# Fitting a nanobody to an exposed strand and its neighbors

An exposed protein strand poses a particular chemical problem. Its backbone offers hydrogen bonds that water already satisfies, so a binder must take water's place while also accommodating the greasy and charged side chains nearby. Here the strand lies beside a helix in an acetolactate synthase 3 regulatory subunit domain protein from Maricaulaceae, and the binder is a nanobody. All structures and binding effects are model predictions, and experiments might disagree.

Target sequence: MTDTIEIAFRPAEGSVLRLIGLVERRGFEVRGLDLPAMRPDADARLKLSVRSREPGRSLETLGAQIARTHGVIGVQTRPAQAIAEGAS

Starting nanobody: QVQLVESGGGSVQAGGSLRLSCAASGKPLSRLPVGWFRQAPGKEREGVAALSELFDTIYYADSVKGRFTVSLDNAKNTVYLQMNSLKPEDTALYYCAAFRYWSEPGTLSGGDIYWGQGTQVTVSA

Co-folded model of the target and the binder:
């Protein structure tokens, strides 16, 4: 199971590579990527499946950092569910 | 950069209904997660309901599921909270918040939060 990051952004030269690079530089391995076709007159979407390279990396902190990136409209993160979901 | 103005608070008897409104300026709420928090006297602020049209996601706190409905009117750039079957424990200062970043599952946490000033809801037994 991987963590998921959804990013809405205004397309600009190099935006996708910068976003992926930020995720990798913050210690998250990109395990999957979904980038629907971008249009010049619409917001773009990037969905990443990521895994932290080390324990203690915060997906929430990464999401906040992405949200402050130039051209990013919004970010929504979804942590991977624990294997023992439904147990107390 | 985003200004939020709440309205629609007031006093009602238990079992009654109210609709809160939050009008936004500065940015379209269709592009920001937006929702409602409340704080009762002596308690911590808690998330009540939120939606993200951008990511097609809706959140409700367990305590309000089935009774409250959050919705967005894009033409008026206004988010609403329809509160039905009100209970005395719903008494609180309700405020609107808009986020640049929204975390899931089950949390109304985020960064770069814009807050309204709040509107009081009081529910008598």
């Amino acid at each position: 199971m991987t963590d998921t990051i959804e990013i809405a952004f205004r397309p600009a030269e190099g935006s996708v590579l910068r976003l992926i690079g930020l995720v990798e530089r913050r210690g998250f391995e990109v395990r999957g990527l979904d980038l629907p076709a971008m249009r010049p007159d619409a917001d773009a979407r990037l969905k990443l499946s990521v895994r932290s390279r080390e324990p203690g990396r915060s997906l929430e902190t990464l999401g906040a950092q992405i949200a402050r990136t130039h051209g990013v409209i919004g970010v929504q993160t979804r942590p991977a569910q624990a294997i023992a979901e439904g147990a107390s | 950069q985003v200004q939020l103005v709440e309205s629609g608070g007031g006093s009602v008897q238990a079992g009654g209904s109210l609709r809160l409104s939050c009008a936004a300026s500065g940015k379209p709420l269709s592009r920001l997660p937006v929702g409602w928090f409340r704080q009762a006297p002596g308690k911590e602020r808690e998330g009540v309901a939120a939606l993200s049209e951008l990511f097609d996601t809706i959140y409700y706190a367990d305590s309000v599921k089935g009774r409250f409905t959050v919705s967005l009117d894009n033409a008026k750039n206004t988010v609403y909270l329809q509160m039905n079957s009100l209970k005395p424990e719903d008494t609180a200062l309700y405020y609107c918040a808009a986020f640049r970043y929204w975390s899931e599952p089950g949390t109304l946490s985020g960064g770069d939060i814009y807050w309204g000033q709040g509107t009081q809801v009081t529910v008598s037994a």

Numbering runs sequentially along each chain, without an antibody scheme. At the start, W102 and E104 in the binder's CDR3 loop pair with the target backbone at V75 and T77, while the binder's Y101 leans against the helix. CDR2 sets L54 and F55 on the target's strands, and R31 of CDR1 forms a salt bridge with target D43.

Each variant makes script-chosen replacements in the incumbent, the best binder so far, and is compared with it.

## 1. What do F55->L and R100->I do?

Result: Predicted affinity decreases sharply. F55 originally spans target E6 to A8 and G74 to Q76, while R100 only grazes the target. The variant has no reliable pose. Leucine may be too small to cover both strands, but either replacement could be responsible.

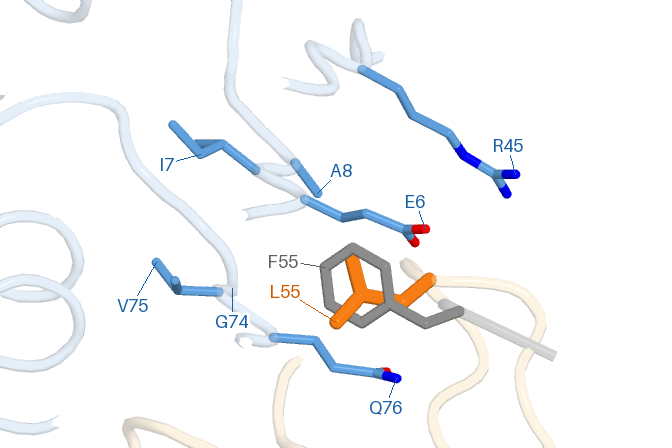
F55->L near target A8, V75 and Q76, with the old side chain gray, the new one orange and target residues blue. In every panel, a dashed line is a polar contact in that particular model; the discussion ignores those that don't recur across predictions.

## 2. How do Y101->S and S109->N fare?

Result: The ranking is essentially unchanged, and the incumbent stays. Y101's broad packing and hydrogen bond to target T77 give way to a serine hydrogen bond with the backbone of target A64. N109 rests against target E60, which S109 only brushed. Gains and losses may cancel, suggesting that position 101 can manage without a ring.

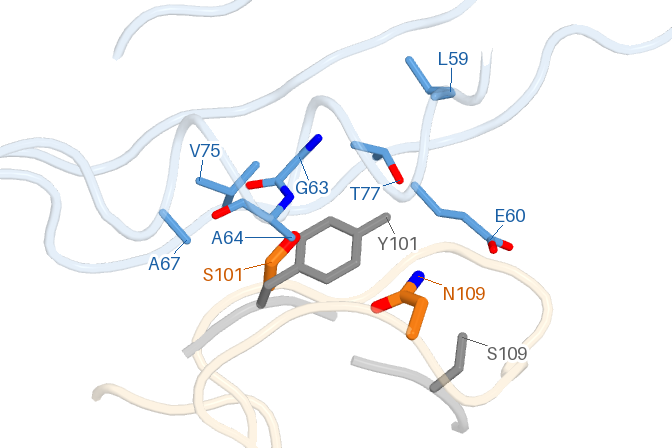
Y101->S and S109->N beside target E60, A64 and T77.

## 3. What follows from F55->Y and E104->S?

Result: The variant ranks far worse, and its placement is uncertain. Serine cannot reproduce E104's salt bridge with target R78, and tyrosine adds a hydroxyl to a closely packed ring. Either could be costly.

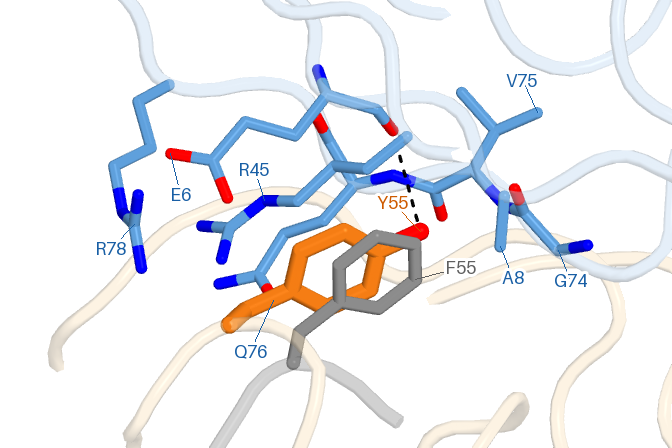
F55->Y near target E6, A8 and Q76.

## 4. What about T57->R with W102->F?

Result: Predicted affinity is lower. F102 keeps the backbone bonds to target V75 and T77. R57 trades threonine's hydrogen bond to target Q76 for packing and brings its positive charge near target R78. Elsewhere, binder R100 gains hydrogen bonds to the target backbone, while binder D112 loses its salt bridge with target R68, so no single cause stands out.

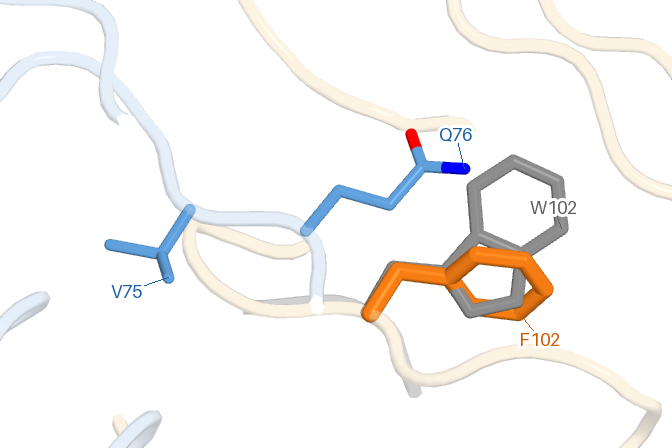
W102->F beside target V75 and Q76.

## 5. Where do F55->K and S109->Y lead?

Result: By the model, this variant is much less likely to bind. No dependable pose emerges. Lysine puts a charge where a nonpolar ring lay across the strands, and tyrosine adds bulk near target E60, both plausible liabilities.

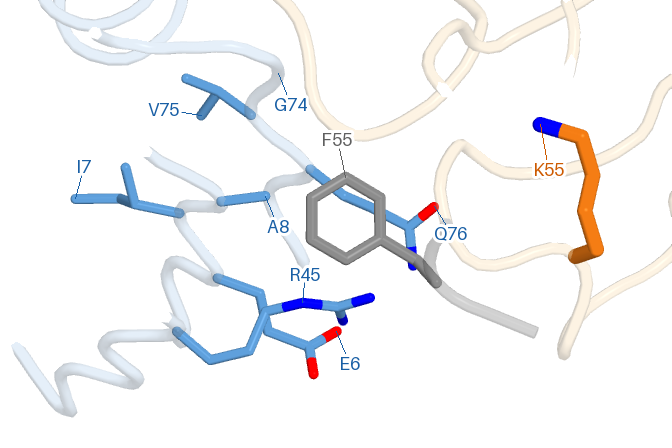
F55->K laid onto the earlier design's pose, near target E6, A8 and Q76.

## 6. How does F55->V pair with E104->I?

Result: Predicted affinity decreases steeply, and the model cannot settle on an arrangement. Short, branched valine probably lacks the reach of F55, while isoleucine removes the charge that paired with target R78.

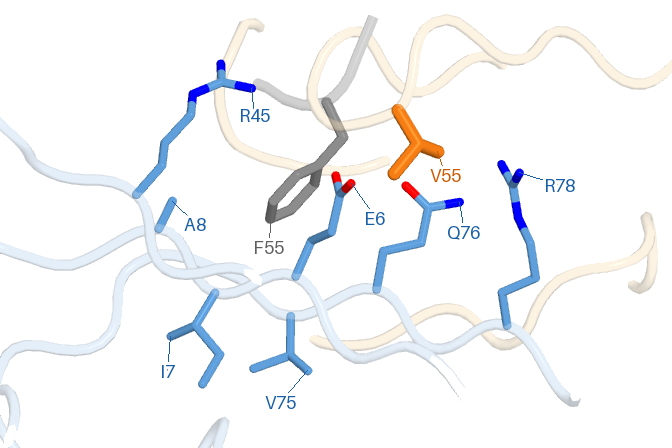
F55->V near target E6, Q76 and R78.

## 7. What happens with F55->L and S103->W?

Result: This pair ranks far worse. S103 sits against target E60, where tryptophan might be crowded, and the ring at 55 is gone again. Without a trustworthy pose, both explanations remain guesses.

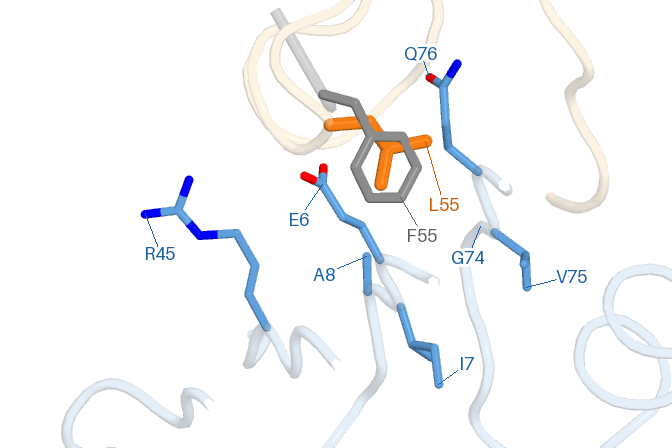
F55->L beside target I7, A8 and V75.

## 8. What comes of T57->F and S103->Y?

Result: Predicted affinity decreases, and the new contacts are uncertain. Phenylalanine cannot supply threonine's side-chain hydrogen bond to target Q76, and tyrosine may need more room than the target offers near its E60.

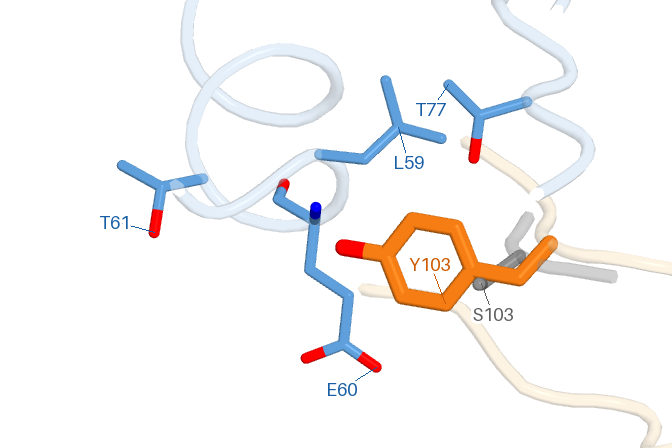
S103->Y near target L59, E60 and T77.

## 9. How do F55->L and T57->I compare?

Result: The model finds binding much less likely and gives no firm pose. These CDR2 replacements remove a ring and a hydroxyl from residues that both meet target Q76. Simply offering nonpolar side chains appears insufficient here.

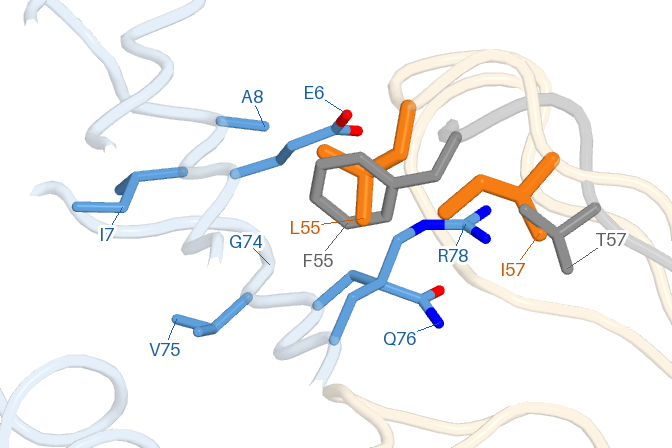
F55->L and T57->I around target V75, Q76 and R78.

## 10. What is the effect of F55->Y with S109->R?

Result: Predicted affinity is far lower. Arginine could in principle pair with target E60, but no reliable structure supports that. Tyrosine at 55 has now fared badly with different partners, hinting that even an added hydroxyl is unwelcome.

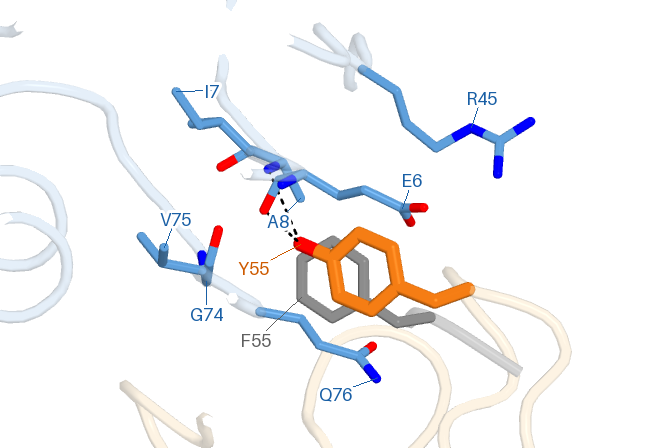
F55->Y beside target A8, G74 and Q76.

## 11. What do L32->Y and L54->Y bring?

Result: The variant ranks worse, with its position unresolved. L54 nestles against target A8 and I73, where a larger ring may fit poorly. L32 has no lasting target contact, though replacing it could alter the loop's shape.

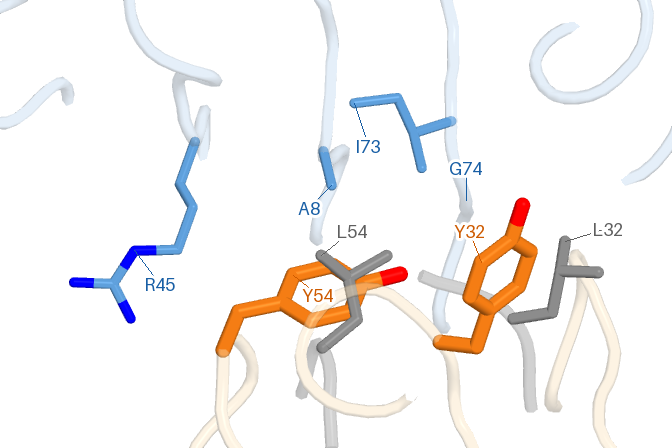
L54->Y and L32->Y with target A8, R45 and I73.

## 12. How does T57->R combine with Y101->Q?

Result: Predicted affinity increases, and this variant becomes the incumbent. Q101 gives up tyrosine's hydrogen bond to target T77 but bonds to the backbone of target E60 and A64, while still touching target G63 and V75. A flexible amide, able to donate and accept hydrogen bonds, seems well suited to this helix.

R57 loses the hydrogen bond to target Q76 and sits near the like charge of target R78, and binder F55 slips off target A8. The contacts thus point toward glutamine as the helpful change, although no variant isolates it.

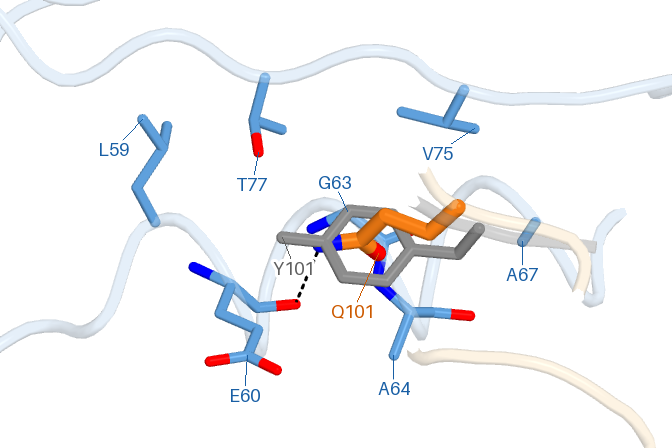
Y101->Q among target E60, G63, A64 and V75.

## 13. What about R100->K with S103->T?

Result: The pair ranks better, and both replacements join the incumbent. By this stage R100 already bonds to the backbone of target A67, V72 and V75, and lysine preserves those contacts. T103 keeps the hydrogen bond that S103 now makes to target T77 and adds packing against target P79. Threonine's extra methyl group may explain the gain, but lysine could contribute too.

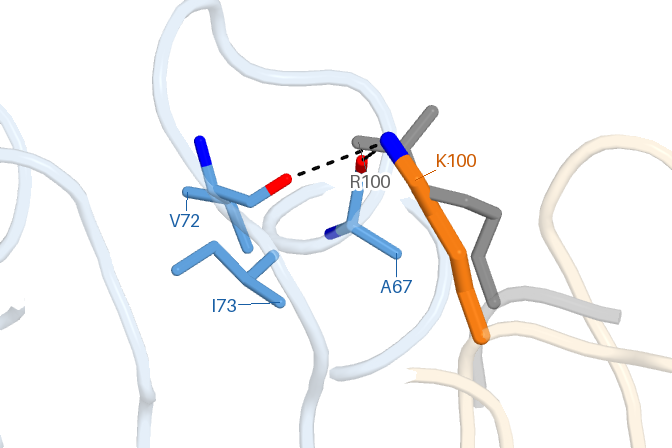
R100->K beside target A67, V72 and I73.

## 14. Where do T107->R and L108->E lead?

Result: Predicted affinity is much lower. The old residues merely skim the target, mainly its C-terminal tail, and the new ones find no stable partner. However, hydrogen bonds vanish between binder E104 and target Q76 and between binder S109 and target E60, suggesting an indirect disturbance of CDR3.

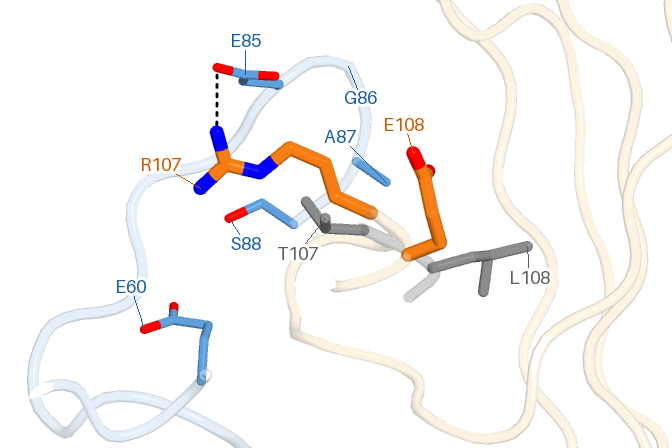
T107->R and L108->E with target E60, A87 and S88.

## 15. What follows from F55->L and T107->R?

Result: The variant ranks far worse. Where F55 touched target E6, G74, V75 and Q76, leucine retains only Q76. R107 gains a salt bridge with target E60, yet the pair still loses. The shrunken footprint is a plausible cause, though R107 also appeared in the previous losing variant.

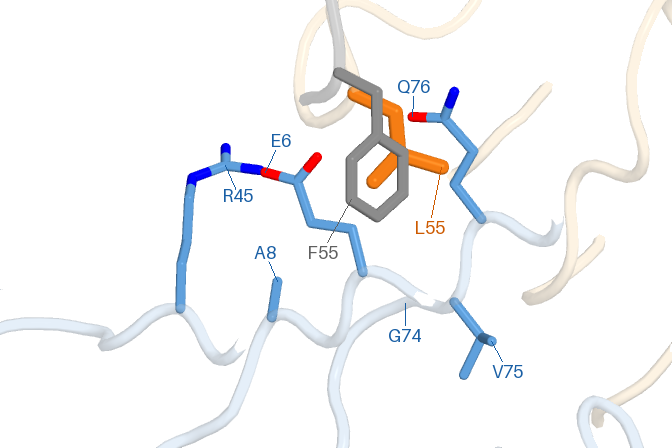
F55->L near target E6, G74, V75 and Q76.

## 16. How do F55->M and F99->I fare?

Result: Binding becomes far less likely, by the model, and no convincing pose appears. Flexible methionine may be a poor substitute for a flat ring on the strands. F99 hardly reaches target S88, so any cost there might involve the binder's own structure.

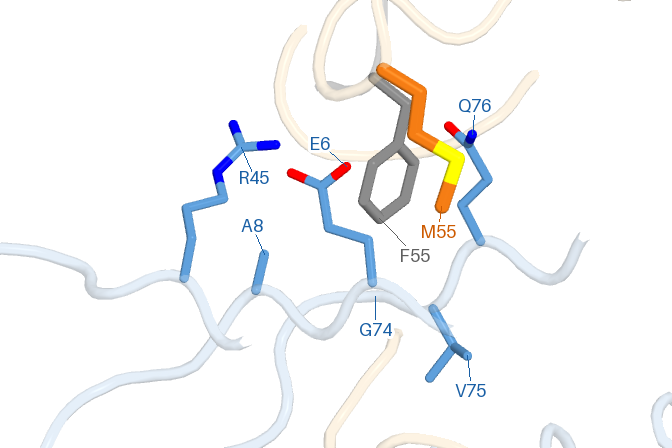
F55->M laid onto the earlier design's pose, near target E6, V75 and Q76.

## 17. What do Y59->M and S109->E do?

Result: Predicted affinity decreases greatly, leaving the arrangement in doubt. S109 hydrogen-bonds to target E60, so glutamate there could set two negative charges against each other. Y59 makes no consistent target contact, and its part is unexplained.

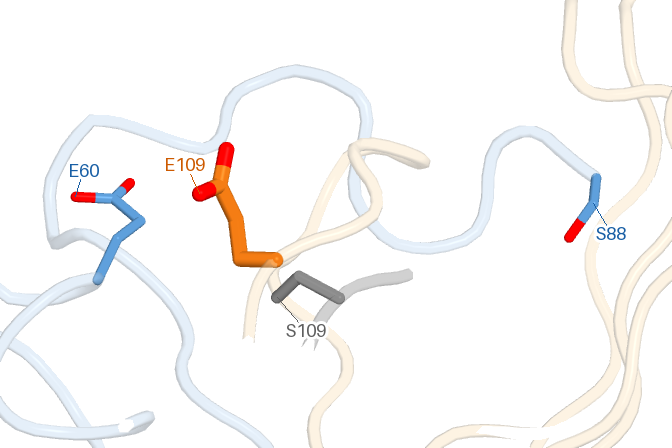
S109->E with target E60 and S88.

## 18. What comes of F99->K and P105->L?

Result: This design ranks much worse. P105's packing against target I83 disappears, leaving leucine to brush target Q76, while K99 scarcely meets target E60. Binder Q101 gains other contacts but loses its hydrogen bonds to the helix backbone. Proline's rigidity, or the ring at 99, may help hold CDR3 in position.

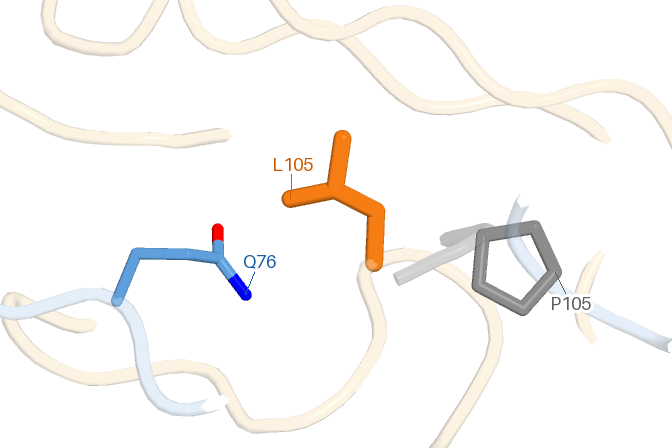
P105->L near target Q76, with the old binder laid onto the new pose.

## 19. What happens with R31->N and W102->F?

Result: Predicted affinity is far lower. N31 loses the salt bridge with target D43 and most of the contact with target I73. F102 maintains the backbone pairing but lacks the packing that W102 now makes against target Q76. Binder L54, K100 and T103 also lose contacts, so the cost may be spread across the interface.

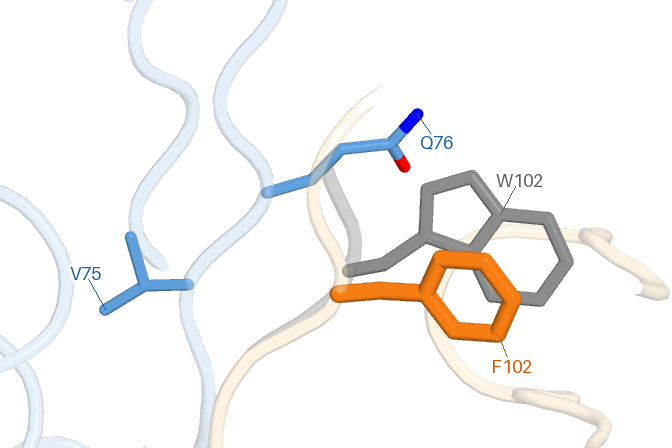
W102->F next to target V75 and Q76.

## The final design and what this target wants

The best design is variant 13, carrying T57->R, R100->K, Y101->Q and S103->T. It ranks far better than the start, and its interface is predicted with confidence.

Final nanobody: QVQLVESGGGSVQAGGSLRLSCAASGKPLSRLPVGWFRQAPGKEREGVAALSELFDRIYYADSVKGRFTVSLDNAKNTVYLQMNSLKPEDTALYYCAAFKQWTEPGTLSGGDIYWGQGTQVTVSA

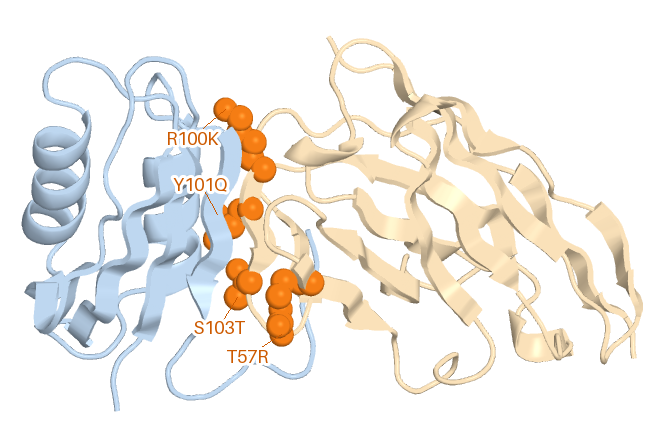
The whole final complex, with the target pale blue, the binder pale orange and side chains that differ from the start as orange spheres.

The predictions favor a CDR3 that satisfies the target's backbone. Binder K100, W102 and E104 pair their main chains with target V75 and T77, while the flexible, polar Q101 reaches the helix backbone. Small hydroxyl side chains appear to suit binder positions 103 and 109, which bond to target T77 and E60 respectively, and proline at 105 supplies packing against target I83.

Around that core, the predictions favor phenylalanine at binder position 55, lying across the strands. Every variant replacing it ranks far worse, although each also carries a second replacement. They likewise favor keeping leucine at 54 against target A8 and I73, tryptophan at 102 against target Q76, and arginine at 31 opposite target D43. Binder R57 is carried along without clear evidence of its own benefit.

The paired results argue against bulky rings at binder positions 54 and 103, a negative charge facing target E60, and charged replacements at binder positions 99, 107 and 108. Those last residues have little contact with the target, but they may shape the loop that carries most of the interface.